Recognition of a helical surface on FliJ by a minibinder

A helical surface that mixes aromatic rings with charged side chains poses two problems at once. A partner must shield the nonpolar groups from water, yet compensate any polar group it covers with a hydrogen bond or an opposite charge. Here that surface belongs to the flagellar protein FliJ from Chromatiales, and the partner is a 94-residue minibinder. All structures and binding changes come from computation, and none is measured.

Target sequence: MSEMLRSRRLEPIARVADHREQAAAQEFGRFQEVVATQELRLAELRAWWREYADGLEAQANRDCRALREGRLFLAQLTEAIEKQQNAVEHARRDLEAARARWVTSRMDHEALEKVVGRYQDEESREARRGEQREQDECAMRGRRSGP

Starting binder: GNEELREKIEEIREEVEEMVELLEKAVESGDPEELEKAKKEIDKWLNGNKKALMEISYLLVSIEDWDDDDEEVVDEAEELLVSIVILYLDLSNV

Predicted starting complex, target first:
């Protein structure tokens, strides 16, 4: 009933799948950037903790009050590191979810592109057969109606 | 000594307060674009001042012969460093 080729009818659907894959890829890339930033902040807090802890250790005969105050800030850094570890874990879970959505969307798009390609190949072969029939028909008419 | 610590604190305290206020205003606005702009500015500021912030923490741990005059500057340094740690966390969670 439709005069439009099957590949032409599928192209809008394949275009939607392409758009969905592109959007999912961008989302995945955005989450990768978030994880990288969160991991950098964790590394910076850990480096700060280590430098500060080393400084406290090097002052073995210091005033009791100075050591107490130094350990209080070290505890603040330790708590901050724990909270940042949780933020990294949360961001990593979101990244893995985004990765899964991207993989699914890529598979869907690739499957549609393969179907479109198969239909295009079939349509090309049918078009060549139709042209051959017209050439044969034209040659037979010319012979019959040749003057 | 503690004179160097006091000097470092004076140099940076107002900027820390400005960054904290910047973030608070952006959060209260409820505007995602304003929040992102504020976070980028704070992140840039932290990166540009990382060495100075580490020096403050080093000077704090290096105080020798702590006396009553040092107590106030130590309290100020700790409050400042805690505010900075909170800024680090807020960039990740806000």
């Amino acid at each position: 009933m439709s005069e439009m080729l099957r590949s032409r009818r599928l192209e809008p659907i394949a275009r939607v799948a392409d758009h969905r894959e592109q959007a999912a890829a961008q989302e995945f890339g955005r989450f990768q950037e978030v994880v990288a930033t969160q991991e950098l902040r964790l590394a910076e807090l850990r480096a700060w903790w280590r430098e500060y802890a080393d400084g406290l250790e090097a002052q073995a005969n210091r005033d009791c009050r100075a050591l107490r105050e130094g350990r209080l800030f070290l505890a603040q850094l330790t708590e901050a590191i724990e909270k940042q570890q949780n933020a990294v874990e949360h961001a990593r879970r979101d990244l893995e979810a985004a990765r899964a959505r991207w993989v699914t969307s890529r598979m869907d798009h690739e499957a549609l592109e393969k179907v479109v390609g198969r239909y295009q190949d079939e349509e090309s072969r049918e078009a060549r057969r139709g042209e051959q029939r017209e050439q044969d028909e034209c040659a037979m008419r010319g012979r019959r109606s040749g003057p | 000594g503690n004179e160097e610590l006091r000097e470092k604190i004076e140099e940076i305290r107002e900027e820390v307060e400005e960054m904290v206020e910047l973030l608070e205003k952006a959060v209260e606005s409820g505007d995602p674009e304003e929040l992102e702009k504020a976070k980028k500015e704070i992140d840039k500021w932290l990166n540009g001042n990382k060495k100075a912030l580490m020096e403050i923490s080093y000077l704090l741990v290096s105080i020798e012969d702590w006396d009553d005059d040092d107590e106030e500057v130590v309290d100020e340094a700790e409050e400042l460093l805690v505010s900075i740690v909170i800024l680090y966390l807020d960039l990740s969670n806000v």

The binder initially meets FliJ through its second and third helices and the loop between them. Its M54, S57, L81, I84 and V85 surround target W48, while its charged residues pair with target R41, E44, R62 and R65. Each variant is made from the best design so far and compared with it.

The combination D43N, E78G and L81V is expected to weaken binding greatly. Originally, binder D43 pairs with target R41, E78 lies near the like charge of target E69, and L81 rests against target W48 and F73. The variant has no reliably predicted placement, so the cause is uncertain: a lost salt bridge, a helix loosened by glycine and a shorter nonpolar side chain are all candidates.

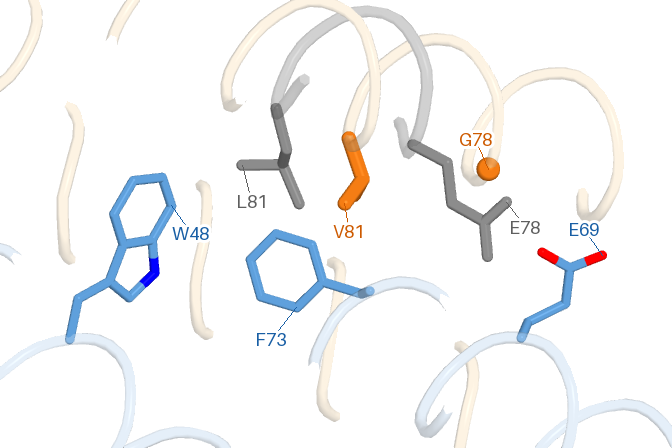
Binder L81V and E78G near target W48, E69 and F73, with old side chains in gray, new ones in orange and target residues in blue. Here and below, any dashes link polar atoms that lie close in one sampled model; a bond that most other predictions lack is treated as absent in the text.

Introduce L53M, L81Y and I84V, and the prediction is a steep decline in binding. All three original side chains lie by target W48, although L53 only grazes it. No dependable complex emerges. A tyrosine may be too bulky for the space beside target W48 and F73, but its effect cannot be separated from the others.

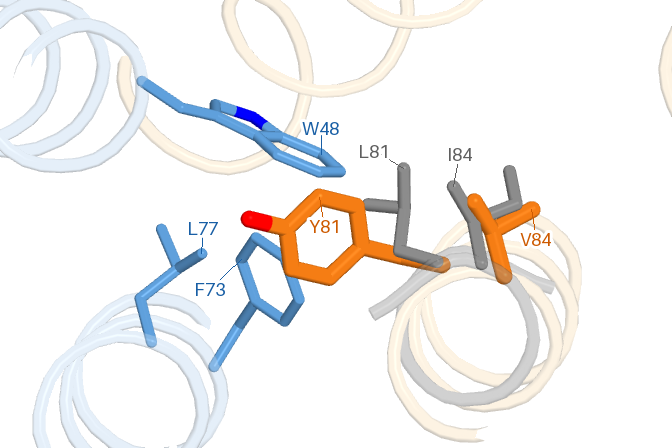
Binder L81Y and I84V, laid onto the earlier design's pose, with target W48, F73 and L77.

Binding is next evaluated for V61L, E64D and V82T, which together neither help nor hurt it in the model. Binder L61 still covers target Y52, G55 and L56 but loses a backbone hydrogen bond to Q59. Binder D64 keeps the salt bridge to target R62, and T82 gains a hydrogen bond to target Q76. Some packing disappears elsewhere, so gains and losses may cancel. The starting design stays.

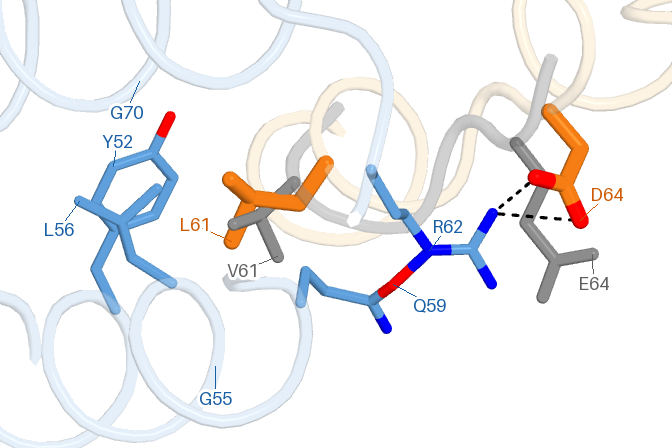
Binder V61L and E64D with target Y52, G55, L56, Q59 and R62.

Where V61S, E78F and I86Q are made, predicted affinity climbs. In the binder's third helix, F78 replaces a carboxylate close to target E69 with a ring that lies against target Y52, E69, G70 and F73. Binder S61 still meets target Y52 and G55 but gives up L56 and Q59, while position 86 has no lasting contact before or after. Trading repulsion for aromatic packing is a likely explanation, though it is not tested alone. All three mutations are carried forward.

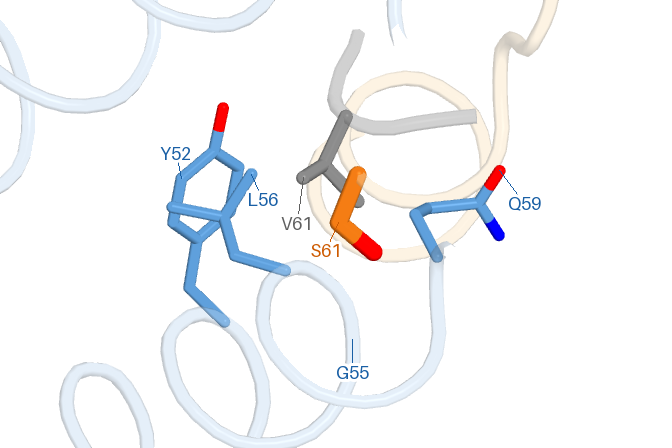
Binder V61S with target Y52, G55, L56 and Q59.

For the S62P variant, we would expect weaker binding than for the best design so far. Either residue, at the end of the binder's second helix, merely brushes target Q59, but binder F78 now loses contact with target Y52. Proline restricts the backbone and lacks an amide hydrogen, so it may shift the neighboring packing. Serine is retained.

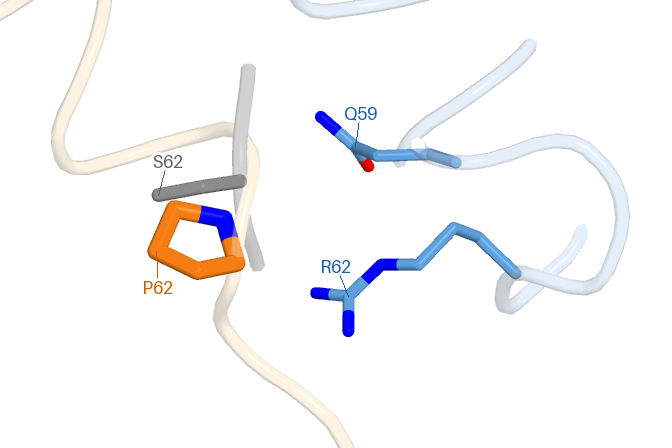
Binder S62P with target Q59 and R62.

As a result of I84V, the binder gains predicted affinity. Valine, one carbon smaller, still touches target W48. Binder V82 now meets target F73, Y88 meets target E44, and D68 pairs with target R65, although some packing on target A47, Y52 and Q76 is lost. The smaller side chain may let the third helix settle more favorably. The mutation is kept, and its effect alone points to L53M or L81Y as the trouble in the earlier combination.

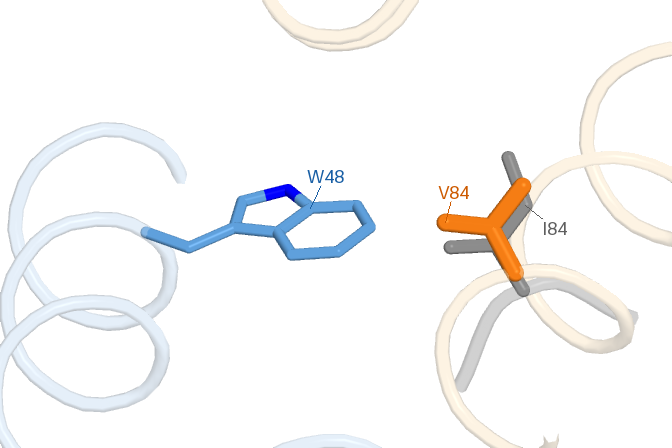
Binder I84V with target W48.

Together, S62L, I63W and L81V are expected to weaken binding severely. Beforehand, binder S62 lightly touches target Q59 and R62, and I63 makes a backbone hydrogen bond to that arginine. The variant cannot be placed with confidence. Added bulk may disturb the loop, and the recurrence of L81V suggests that target W48 and F73 need the reach of leucine.

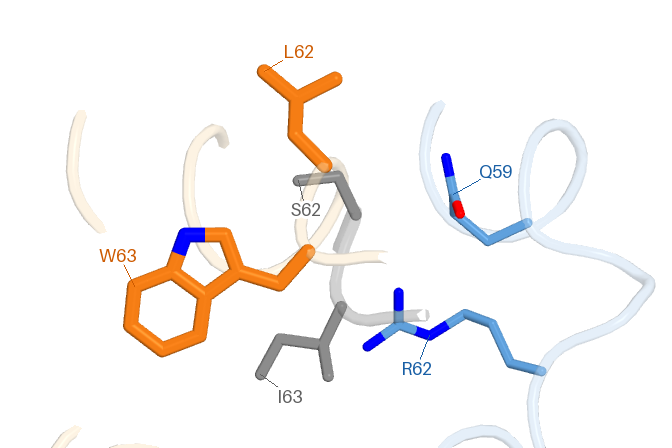
Binder I63W and S62L with target Q59 and R62.

Introduce D67Y and there is no real shift in modelled binding. The aspartate in the binder's loop only skims target R65, and the tyrosine finds no steady partner. Neighboring W66 loses packing while binder E71 and V85 gain some, which may balance out. The mutation is not adopted.

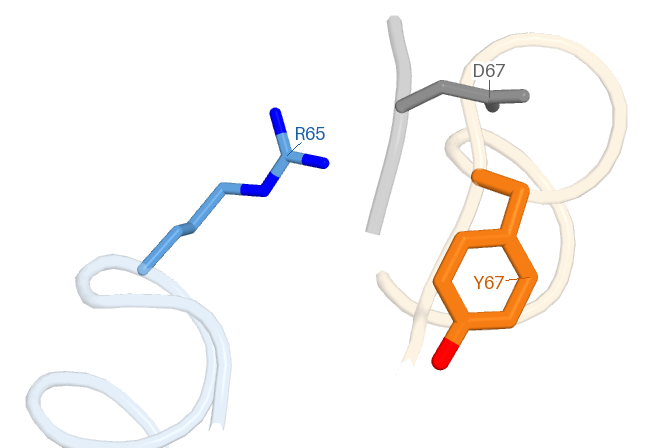
Binder D67Y with target R65.

Evaluated together, E64N, D75A and L91F hurt predicted binding badly. Binder position 64 remains in marginal contact, and A75 removes a negative charge near target E69. Binder F91 still lies against target R41 but lacks the backbone hydrogen bond that L91 makes to it. Nearby, binder Y88 loses its packing on target E44, and S92 a hydrogen bond to target Q38, suggesting that the end of the third helix is displaced.

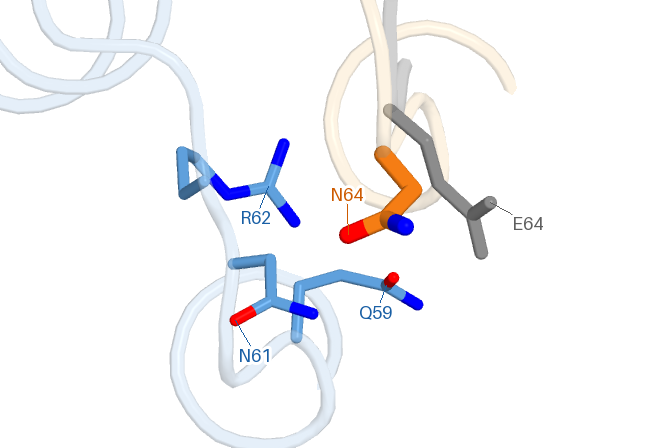
Binder E64N with target Q59, N61 and R62.

Where S57V, E71Q and L89R are made, computed affinity falls sharply. The binder gives up the hydroxyl that bonds to target W48, a charge that pairs with target R65, and the leucine resting on target A80 and K83. An arginine beside that lysine could be repelled, but there is no trustworthy structure to confirm it.

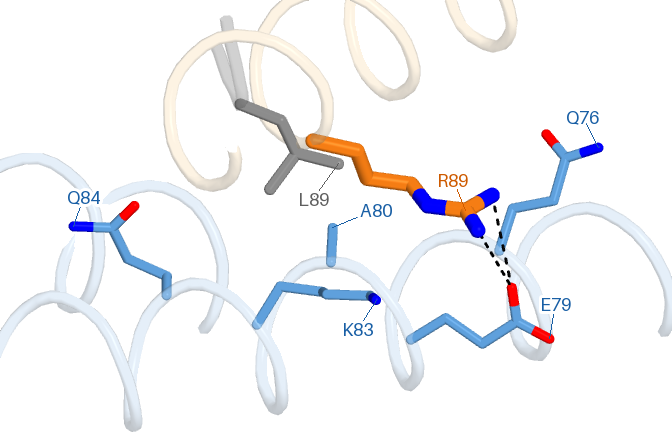
Binder L89R with target Q76, E79, A80, K83 and Q84.

For the variant with K50E, E71R and S92P, we would expect far weaker binding than for the best design so far. The charge reversals affect binder residues that pair with target E44 and R65, and proline removes the serine that hydrogen bonds to target Q38, R41 and Q84. Any of these could be costly, and the model settles on no clear arrangement.

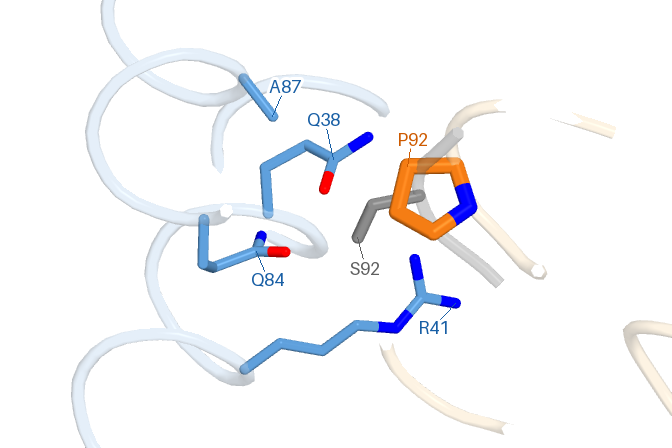
Binder S92P, laid onto the earlier design's pose, with target Q38, R41, Q84 and A87.

As a result of L60G, D75T and L91F, much predicted affinity is lost. Binder G60 gives up a faint contact with target Y52, T75 hardly reaches target E69, and F91 again lacks the backbone hydrogen bond to target R41. The second helix gains contacts with target E51 and Y52, but its S57 leaves target W48 and its K50 no longer pairs with target E44. Glycine may loosen this helix, compounding the loss at position 91.

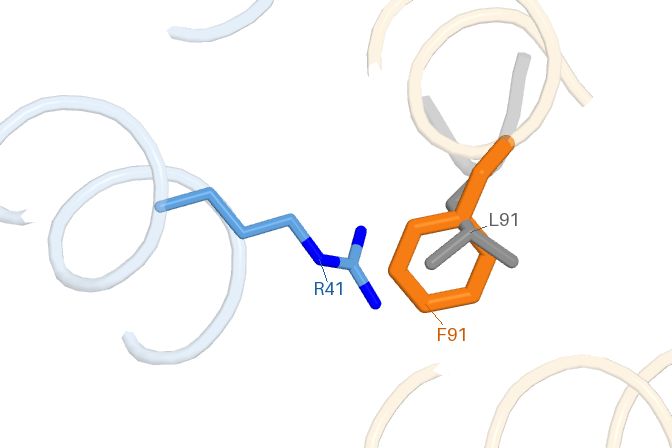
Binder L91F with target R41.

The set S57D, L89F and L91M is expected to weaken binding drastically. It puts a charge where the binder's serine meets target W48, and replaces the leucines that lie against target A80, K83 and R41. Stripping water from a carboxylate is expensive, and the new nonpolar shapes may fit poorly, but without a credible complex both ideas remain conjecture.

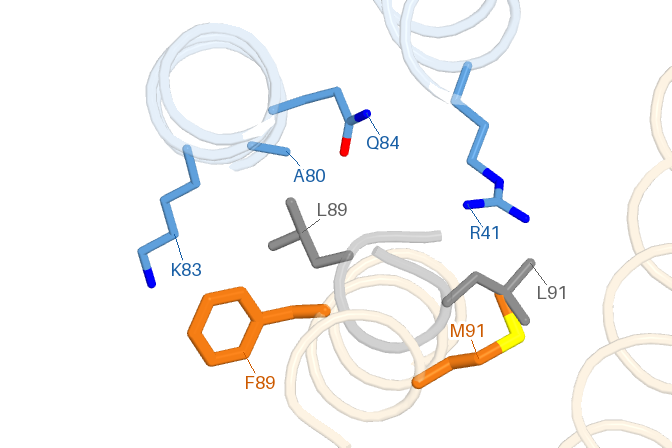
Binder L89F and L91M, laid onto the earlier design's pose, with target R41, A80, K83 and Q84.

Introduce L53R and predicted binding stays about the same. The leucine, in the binder's second helix, has no persistent target contact, and the arginine only grazes target W48. This position seems peripheral enough to leave a charge in water. Leucine stays.

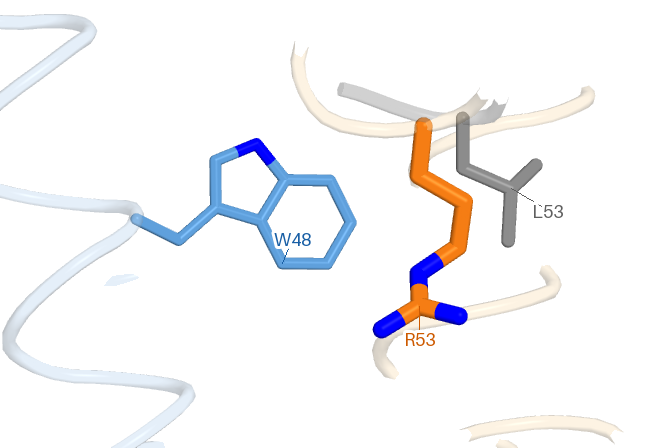
Binder L53R with target W48.

When K8L is evaluated, it neither helps nor hurts computed binding. Neither side chain engages FliJ from this site in the binder's first helix. Binder W66 loses its contact with target D63, for no evident local reason and at no apparent cost. The mutation is left out.

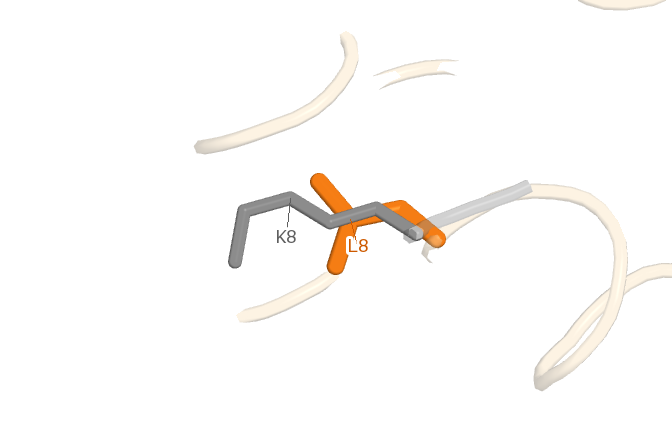
Binder K8L, with no target residue near enough to draw.

Where S57I is made, predicted affinity is preserved. Isoleucine cannot form the serine's hydrogen bond to target W48, but it spreads across target W48, E51 and Y52. Binder L53 and M54 gain packing, while polar links from K50 and Y88 to target E44 disappear. Nonpolar contact apparently compensates, so loss of the hydroxyl alone is unlikely to explain the earlier results involving position 57. Serine is retained.

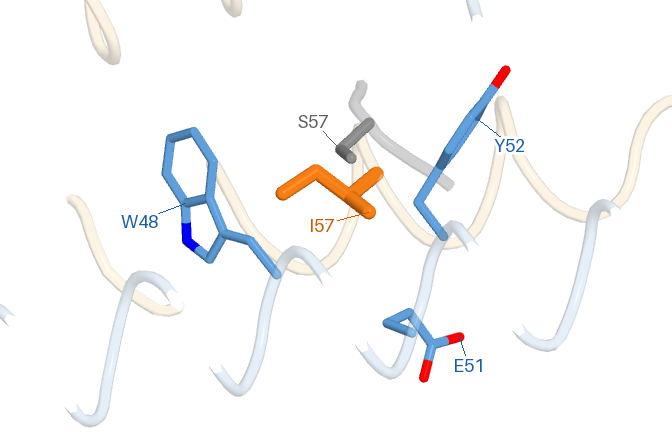
Binder S57I with target W48, E51 and Y52.

For the variant with N47R, E64V and D75E, we would expect stronger binding than for the best design so far. Whereas binder N47 scarcely reaches target E44, R47 forms a salt bridge with it and lies against target L40, despite the nearby positive charge of target R41. In the binder's loop, V64 turns glancing contacts into packing on target Q59 and N61 and a hydrogen bond between its backbone and that of target D63. Binder E75 no longer sits steadily near target E69. These changes appear to outweigh the salt bridges lost by binder K50 and D68, though no single mutation can be credited. All three are kept.

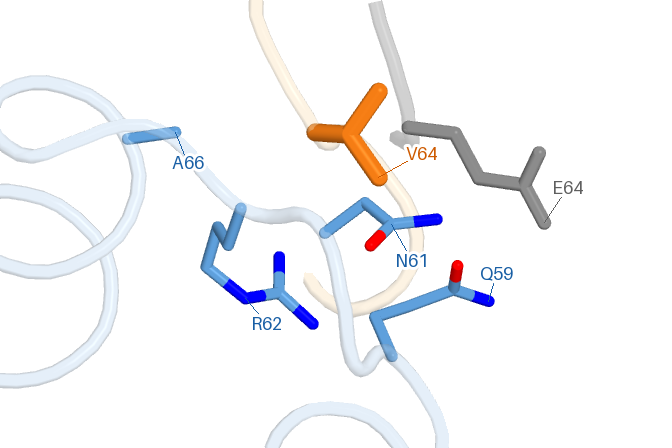
Binder E64V with target Q59, N61, R62 and A66.

As a result of S57E, I63T and L89W, predicted affinity drops steeply. Binder E57 still hydrogen bonds to target W48, but T63 loses the backbone bond to target R62, and W89 lies against target E79 and K83 instead of A80 and K83. Binder R47 also loses its hold on target L40 and E44, and M54 leaves target W48. Despite some new packing by the third helix, the larger side chains may push the second out of position.

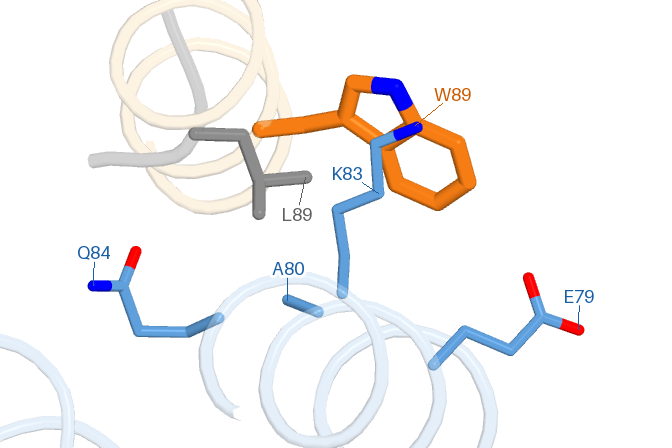
Binder L89W with target E79, A80, K83 and Q84.

The best design overall carries N47R, V61S, E64V, D75E, E78F, I84V and I86Q. It is predicted to bind far better than the starting design, and its interface is modelled with confidence.

Final binder: GNEELREKIEEIREEVEEMVELLEKAVESGDPEELEKAKKEIDKWLRGNKKALMEISYLLSSIVDWDDDDEEVVEEAFELLVSVVQLYLDLSNV

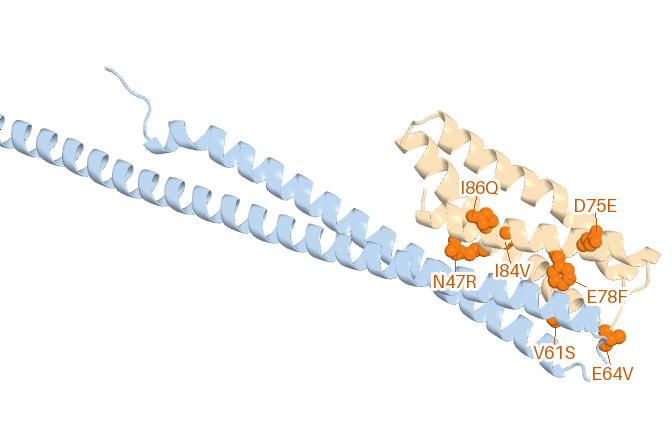
The final complex, with the target in pale blue, the binder in pale orange and side chains that differ from the start as orange spheres.

The predictions favor a closely fitted nonpolar center around target W48 and F73, supplied by binder M54, F78, L81, V82, V84 and V85. Size matters here: valine is preferred to isoleucine at 84, the only gain traced to a single mutation. Position 57 accepts serine or isoleucine, and a ring in place of the acid at 78 accompanies an improvement.

Around this center, the favored binder holds both ends of the site. At one, its D43 and R47 pair with target R41 and E44, Y88 adds a ring and a hydrogen bond, leucines at 89 and 91 supply packing, and the small polar S92 bonds to target Q38, R41 and Q84. At the other, binder S61, I63, V64 and W66 engage the target from Q59 to E69 through backbone hydrogen bonds and packing.

The predictions disfavor proline at binder position 62. With less certainty, because the mutations come in groups, they also argue against replacing the leucines at 81, 89 and 91, placing an acid at 57, reversing paired charges, and putting glycine or proline into the helices that face FliJ.